Substitutions in a nanobody modelled against a Chitinibacteraceae transcriptional antiterminator

Target sequence (possibly one domain of the protein): MTDYSPISCELHDYLEIACMHRYPLLVERREAPDCLGVALDVFGRHGGEYLRLSTRDGVLDVRLDNLVAITPTEEQARFGRVEYRI

Starting nanobody sequence: QVQLVESGGGSVQAGGSLRLSCAASGNTSGINEMGWFRQAPGKEREGVAALNTLVDSTYYADSVKGRFTVSLDNAKNTVYLQMNSLKPEDTALYYCAAEHVEYDRSRRGLKFKDYWGQGTQVTVSA

A model of the two together, with the target as the first chain:
């Protein structure tokens, strides 16, 4: 099919919540440095699903199978660190 | 590792203006906040101004509100402090600071680590 393996519905829901609230996130990634970004959107594209972030260096799209974890950095966020990976 | 290099300090007469610059390098993608502290002789170091790197959130000490402006140029990884209407009381060593965030697995929480520049002197004569 594709190189991408879908994540669970529960884990997908956390991304939707982050986008709804525009949370700033610490994003841990497979084989890339951690980054900070505001959650903008979760969307499908040819080859997988992506989390769109507004970072200091511009818009960054992270394929969801490359997420290790997300952690909102604001005190009153509705969830803490969520592990996505493996 | 984040390195911070300040510039723009100097001497001015009261009522004058100065602009401080602080260039960040290294692992800058984890920088959550940047800002300025100052320490005058015989006084404790105090926060002057800071901003969040991602959301519209700024802080100013009451003593500088309306006179100082903090801003960030993300393309240059540089935070600025525009200081207008300077007073002799603003005389101090000004430090750039950056707050870096990472996940601390041993504590199972976010770890915030501060990085500091070496400081740049601002002297305001009457």
């Amino acid at each position: 099919m594709t190189d991408y393996s879908p994540i669970s519905c529960e884990l997908h829901d956390y991304l939707e919540i982050a986008c709804m609230h525009r949370y700033p996130l610490l994003v841990e990634r497979r084989e890339a440095p951690d980054c900070l970004g505001v959650a903008l959107d979760v969307f499908g594209r040819h080859g997988g699903e992506y989390l769109r972030l507004s970072t200091r260096d511009g818009v960054l799209d992270v394929r969801l199978d490359n997420l290790v974890a997300i952690t909102p950095t604001e005190e009153q966020a509705r969830f803490g660190r969520v592990e996505y990976r493996i | 590792q984040v390195q911070l290099v300040e510039s723009g300090g100097g001497s001015v007469q009261a009522g004058g203006s100065l602009r401080l610059s602080c260039a960040a390098s290294g692992n800058t993608s984890g920088i959550n906040e940047m800002g300025w502290f100052r320490q005058a002789p015989g006084k404790e170091r105090e926060g002057v101004a800071a901003l969040n790197t991602l959301v519209d959130s700024t802080y100013y000490a009451d003593s500088v509100k309306g006179r100082f402006t903090v801003s960030l140029d993300n393309a240059k990884n540089t935070v600025y402090l525009q200081m207008n209407s300077l007073k002799p009381e603003d005389t101090a060593l000004y430090y750039c600071a950056a707050e870096h965030v990472e996940y601390d697995r041993s504590r199972r929480g976010l770890k915030f680590k501060d990085y500091w520049g070496q400081g740049t002197q601002v002297t305001v004569s009457a």

The site comprised target strand residues, including Leu26, Glu28, Cys35 to Val38 and Thr71, and loop residues, including Asp34, Thr55, Arg56, Thr73 to Glu75 and Phe79 to Arg81. Initially, the nanobody's CDR1 lay against target Asp34, Leu36 and Arg56, its CDR2 covered Leu36 to Val38, and its CDR3 reached Glu28, Thr71 and Arg81. Binder framework residues Asn74 and Asn77 hydrogen-bonded to target Arg56.

All structures and binding effects described here were computed, and none was measured. Residues are numbered sequentially along each chain, without an antibody numbering scheme. Substitutions always refer to the binder, and each trial was compared with the parent sequence, the best design up to that point.

Trial 1 introduced T28A and S29K in CDR1, and predicted engagement with the target faded. Thr28 had hydrogen-bonded through its backbone to target Arg56, and Ser29 to the backbone of target Asp34 and Leu36. The variant could not be placed reliably, so whether these bonds survived was unknown. The starting sequence remained the parent.

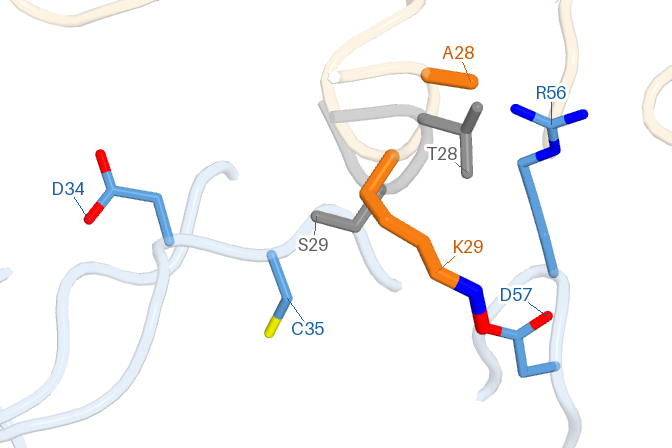
T28A and S29K near target Asp34 and Arg56, with old side chains in gray, new ones in orange and target residues in blue. The close-ups each come from a single predicted structure, whose polar contacts are dashed; some don't hold up in repeat predictions, and the text doesn't count them.

Trial 2 combined T28F with L110F, and predicted affinity was greatly diminished. Leu110 in CDR3 had rested against target Thr71 and Thr73. A rigid aromatic ring might have crowded that surface or disturbed CDR1 beside target Arg56, but no dependable binding geometry emerged.

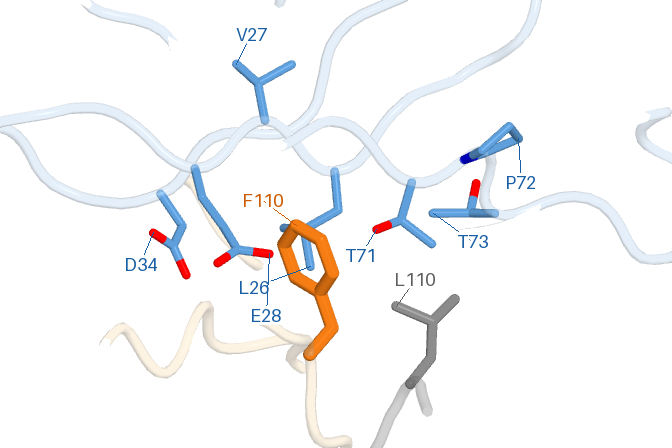
L110F near target Leu26, Thr71 and Thr73, with the variant laid onto the parent's pose.

In trial 3, the computed effect of S29D with Y103F was unfavorable for binding. Tyr103 in CDR3 had lain against target Arg81 and lost only its hydroxyl, while Asp29 brought a negative charge close to target Asp34. The variant's position was uncertain, and neither change could be singled out.

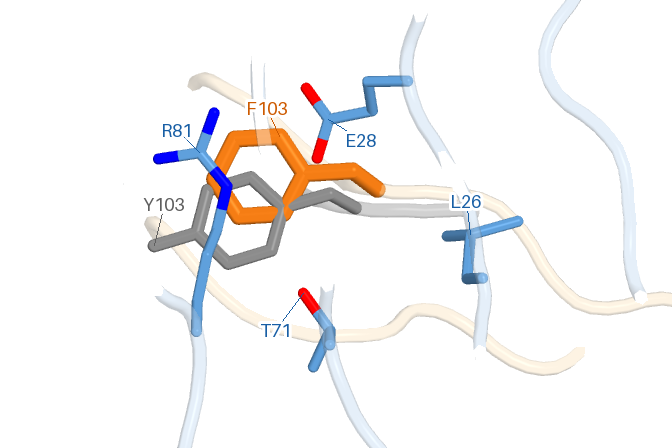
Y103F beside target Leu26, Glu28, Thr71 and Arg81.

Trial 4 placed N32Q and L54F in the parent sequence, where they seemed from the model to be unfavorable to binding. Asn32 in CDR1 had only grazed target Leu36 and Thr73, whereas Leu54 in CDR2 had fitted against target Leu36, Gly37, Val38 and Thr55. Phenylalanine may have matched that patch less well, although the complex was too poorly defined to tell.

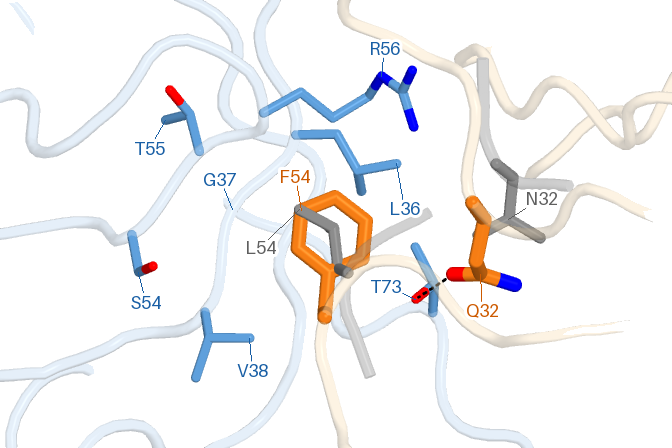
N32Q and L54F near target Leu36, Gly37, Val38, Thr55 and Thr73.

For the binder carrying R105K and L110Q in trial 5, predicted association was strongly disfavored. Arg105 in CDR3 had formed a salt bridge with target Glu28 while lying near the similarly charged target Arg81. Lysine kept that charge, but glutamine put a polar amide where Leu110 had met the two target threonines, a possible cost. No reliable placement was found.

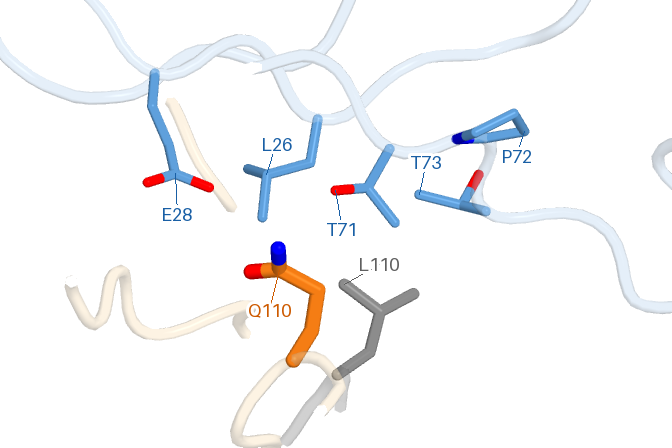
L110Q near target Leu26, Thr71 and Thr73, with the variant superimposed on the parent's pose.

Trial 6 paired S29K with R105Q, which, per the model, probably impaired recognition severely. Neutral glutamine could not reproduce the salt bridge to target Glu28, and a long cationic side chain again replaced the small Ser29. Without a credible bound structure, their contributions could not be separated.

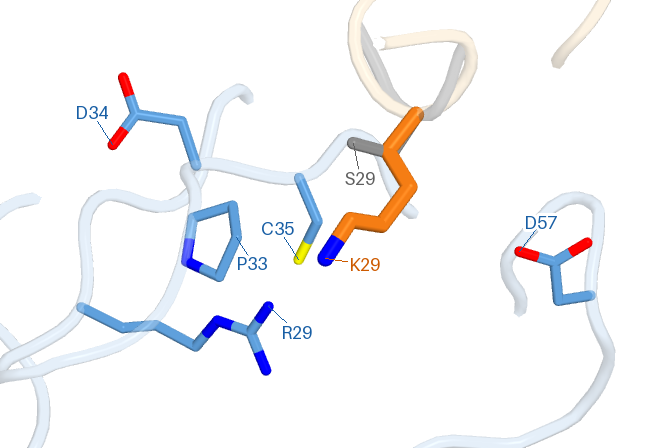
S29K near target Asp34, Cys35 and Asp57, with the variant overlaid on the parent's pose.

In trial 7, the T53I and H100R variant's predicted engagement weakened. Thr53 in CDR2 had leaned on target Arg56, and His100 in CDR3 had no persistent target contact. The changes removed a hydroxyl and added a positive charge, but the new geometry was unresolved and the earlier contacts offered little explanation.

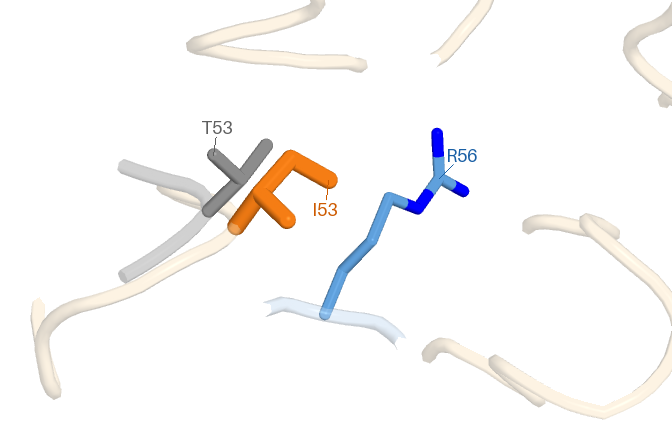
T53I beside target Arg56.

Trial 8 introduced I31K and Y103A, and computed affinity fell below that of the parent sequence. Ile31 in CDR1 had brushed target Leu36 and Arg56, so lysine may have met a like charge. Alanine offered little surface to replace the tyrosine ring against target Arg81. Both explanations were tentative, as the binder's position was uncertain.

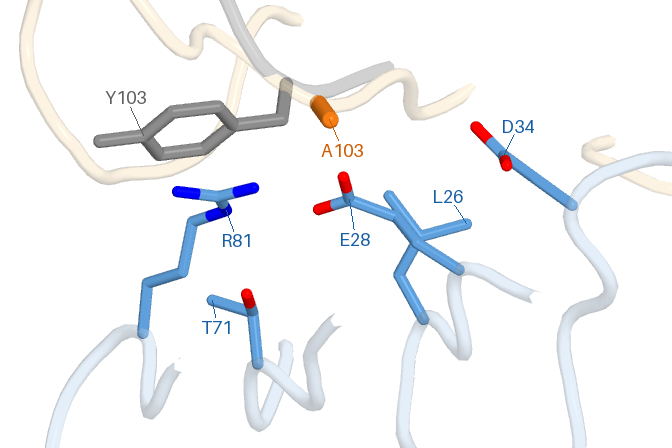
Y103A near target Leu26, Glu28, Thr71 and Arg81.

In trial 9, the predicted effect of S29D with Y103V was roughly neutral. Asp29 lost the serine's hydrogen bonds and sat near the similarly charged target Asp57, while Val103 kept contact with target Arg81 and added Glu28. Because trial 3 also carried S29D, valine appeared to suit position 103 better than phenylalanine in that background. The parent sequence was retained.

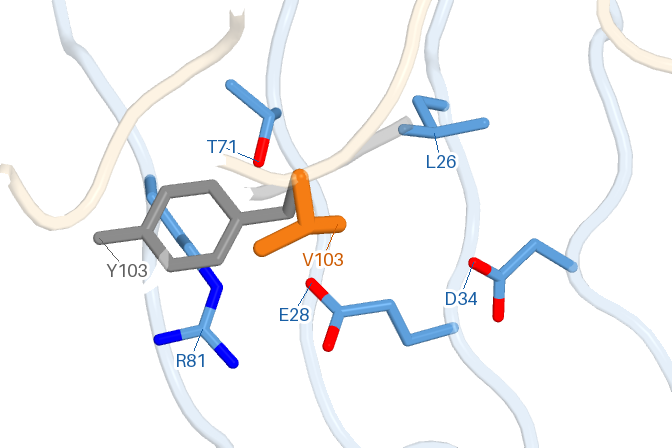
Y103V among target Leu26, Glu28, Thr71 and Arg81.

Trial 10 tested N32L and N52Q, which together seemed inconsequential for modelled binding. Leu32 settled against target Leu36 and Thr73, which asparagine had scarcely reached, and position 52 in CDR2 still made no lasting contact. Binder Ser29 lost its backbone bond to target Leu36, and binder Asn74 its packing against Arg56, perhaps offsetting the gain. Neither substitution was kept.

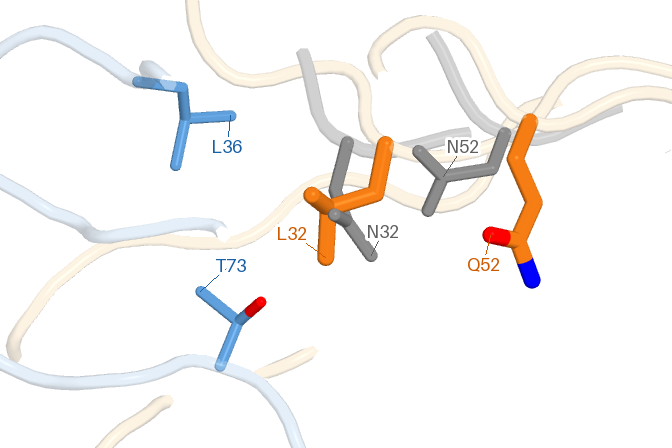
N32L and N52Q, shown with target Leu36 and Thr73.

For the binder carrying G30L and R105F in trial 11, predicted association was favored over the parent sequence. Gly30 in CDR1 had hardly reached target Leu36, whereas leucine lay across target Asp34, Cys35 and Leu36. Phe105 gave up the salt bridge to target Glu28 but rested against Arg81 without charge repulsion. Added nonpolar contact and relieved repulsion plausibly outweighed losing that bridge and the backbone bond from binder Ser29 to target Leu36. Both substitutions entered the parent sequence.

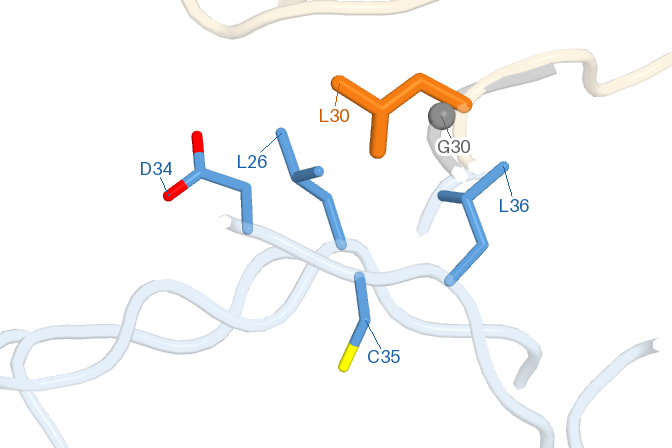
G30L beside target Leu26, Asp34, Cys35 and Leu36.

Trial 12 introduced L54W and V101F, which, per the model, probably caused a large loss of recognition. Leu54 had contacted target Leu36, Gly37 and Thr55, and Val101 in CDR3 had also touched Leu36. Two larger aromatic groups around the same target leucine may have prevented close approach, though no trustworthy complex was obtained.

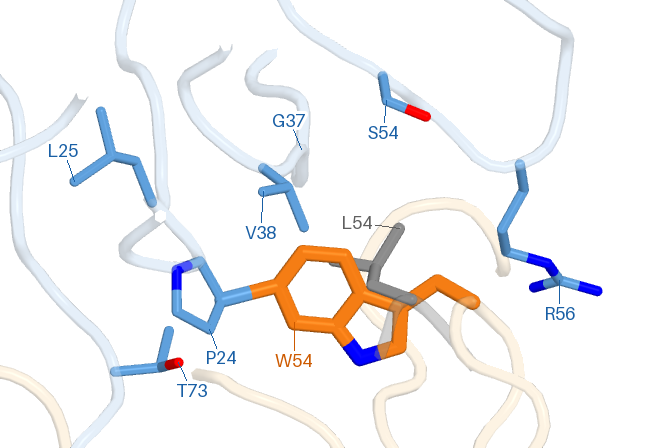
L54W near target Pro24, Gly37, Val38 and Arg56.

In trial 13, the L30K and I31V variant's predicted engagement declined. Lys30 formed a salt bridge with target Asp34 and touched Leu26, but lost the leucine's contacts with Cys35 and Leu36. Val31 remained peripheral, and binder Ser29 regained its hydrogen bonds to the target backbone. The added polar interactions apparently did not replace nonpolar packing, although I31V may also have contributed.

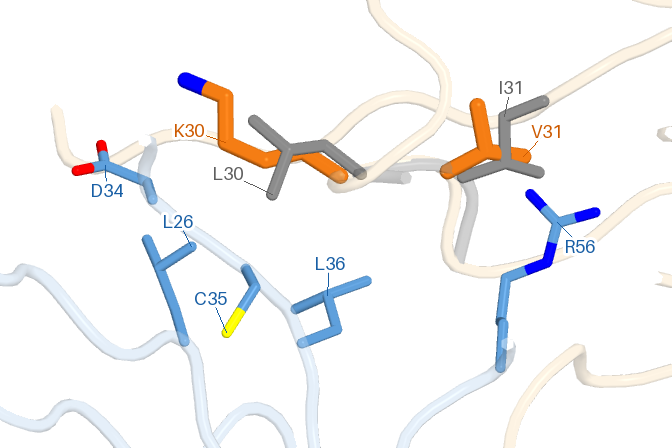
L30K and I31V near target Leu26, Asp34, Leu36 and Arg56.

Trial 14 combined L30Y with V55Y, and computed affinity dropped sharply. Leu30 had covered target Asp34 to Leu36, while Val55 in CDR2 had just reached target Val38. Either tyrosine might have been too bulky for its position, but the variant's placement was too uncertain to show this.

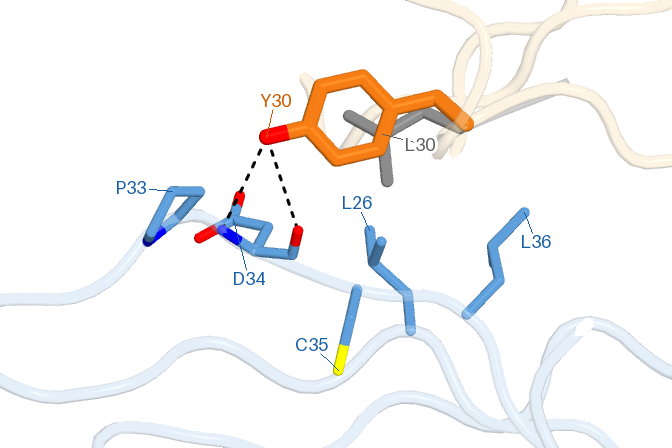
L30Y near target Asp34, Cys35 and Leu36.

In trial 15, the predicted effect of L54F with L110S was highly unfavorable. Phenylalanine again replaced the leucine over target Leu36 and Gly37, and serine removed most of the nonpolar surface facing target Thr71 and Thr73. Two separate packing sites were thus altered, and no well-defined complex resulted.

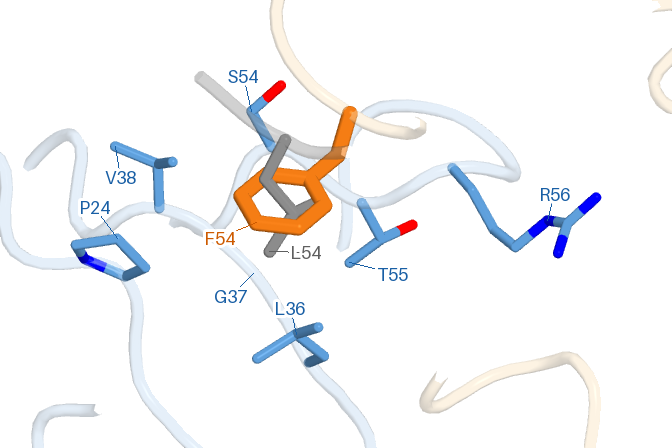
L54F near target Leu36, Gly37, Val38 and Thr55.

Trial 16 placed T28R and L54G in the parent sequence, where the model suggested they were very unfavorable to binding. Glycine removed the side chain that had covered target Leu36, Gly37 and Thr55, and Arg28 introduced a positive charge near target Arg56. Lost packing and repulsion were both plausible, but the bound arrangement could not be established.

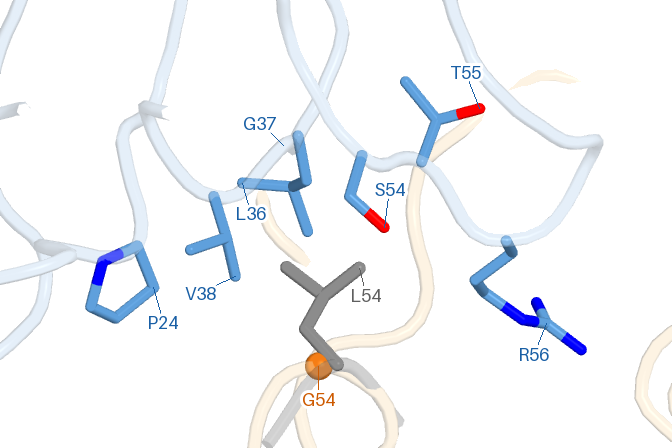
L54G near target Leu36, Gly37 and Thr55, with the variant laid onto the parent's pose.

For the binder carrying V55L and G109R in trial 17, predicted association was favored. Leu55 extended the valine's light contact with target Val38 to Pro24 and Glu74. Arg109 in CDR3, like the glycine before it, had no consistent target partner. These small differences did not clearly explain the gain. Both substitutions were carried forward.

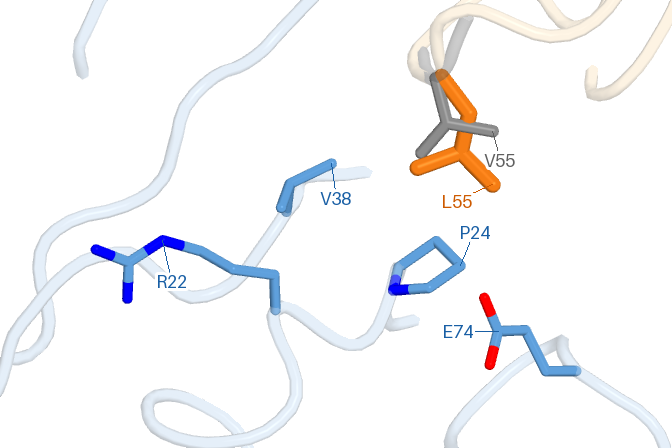
V55L near target Pro24, Val38 and Glu74.

Trial 18 introduced Y103K and L110V, which, per the model, probably enhanced recognition. Tyr103 had lain against target Thr71 and Arg81, whereas lysine ran along Leu26 and Glu28 and formed salt bridges with Glu28 and Asp34. Val110 kept both target threonines and added Leu26. Elsewhere, binder Leu30 packed against target Leu36, Val101 reached target Leu26 and Arg107 paired with target Glu75, while Thr53 lost contact with target Arg56. Charge complementarity and closer packing may both have helped, and both substitutions were kept.

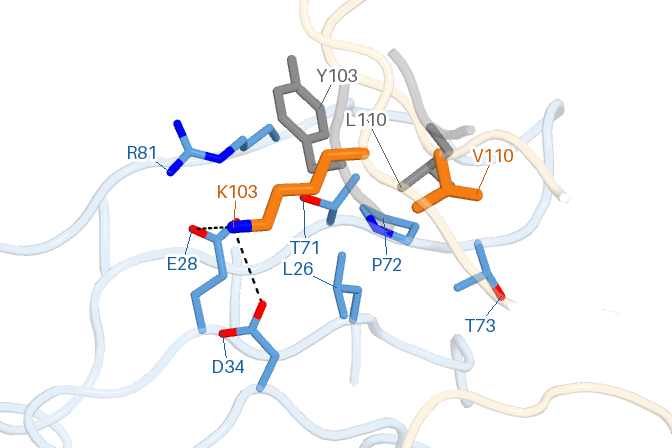
Y103K and L110V among target Leu26, Glu28, Asp34, Thr71 and Thr73.

The best design overall carried G30L, V55L, Y103K, R105F, G109R and L110V, and was predicted to bind far better than the starting nanobody. Its interface was modelled with moderate confidence. In that model, binder Arg108 and Arg109 also hydrogen-bonded to the backbone of target Arg81 and Phe79, respectively.

Final nanobody sequence: QVQLVESGGGSVQAGGSLRLSCAASGNTSLINEMGWFRQAPGKEREGVAALNTLLDSTYYADSVKGRFTVSLDNAKNTVYLQMNSLKPEDTALYYCAAEHVEKDFSRRRVKFKDYWGQGTQVTVSA

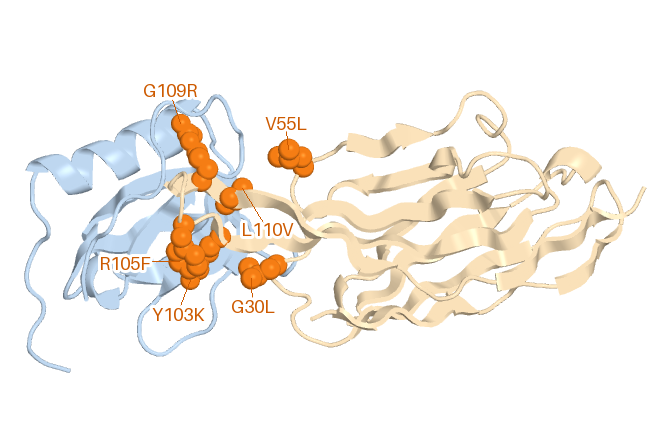
The whole final complex, with the target in pale blue, the binder in pale orange and side chains that differ from the start as orange spheres.

The predictions favored aliphatic side chains of moderate size over target Leu26, Leu36 and their neighbors: leucine at binder positions 30 and 54, and valine at 101 and 110. Around this core they favored complementary polar groups, with binder Lys103 between target Glu28 and Asp34, Arg107 beside target Glu75, and Asn74, Asn77 and the Thr28 backbone holding target Arg56. Phenylalanine at 105, leucine at 55 and arginine at 109 accompanied predicted gains, although their individual roles were unclear.

The predictions argued against aromatic residues at binder positions 30, 54, 101 and 110, lysine at 29 or 30, glycine at 54, polar residues at 110, and the tested replacements of Thr28. Because every substitution was made as part of a pair, these preferences remained inferences, best supported at positions 54 and 110, where several alternatives were tried.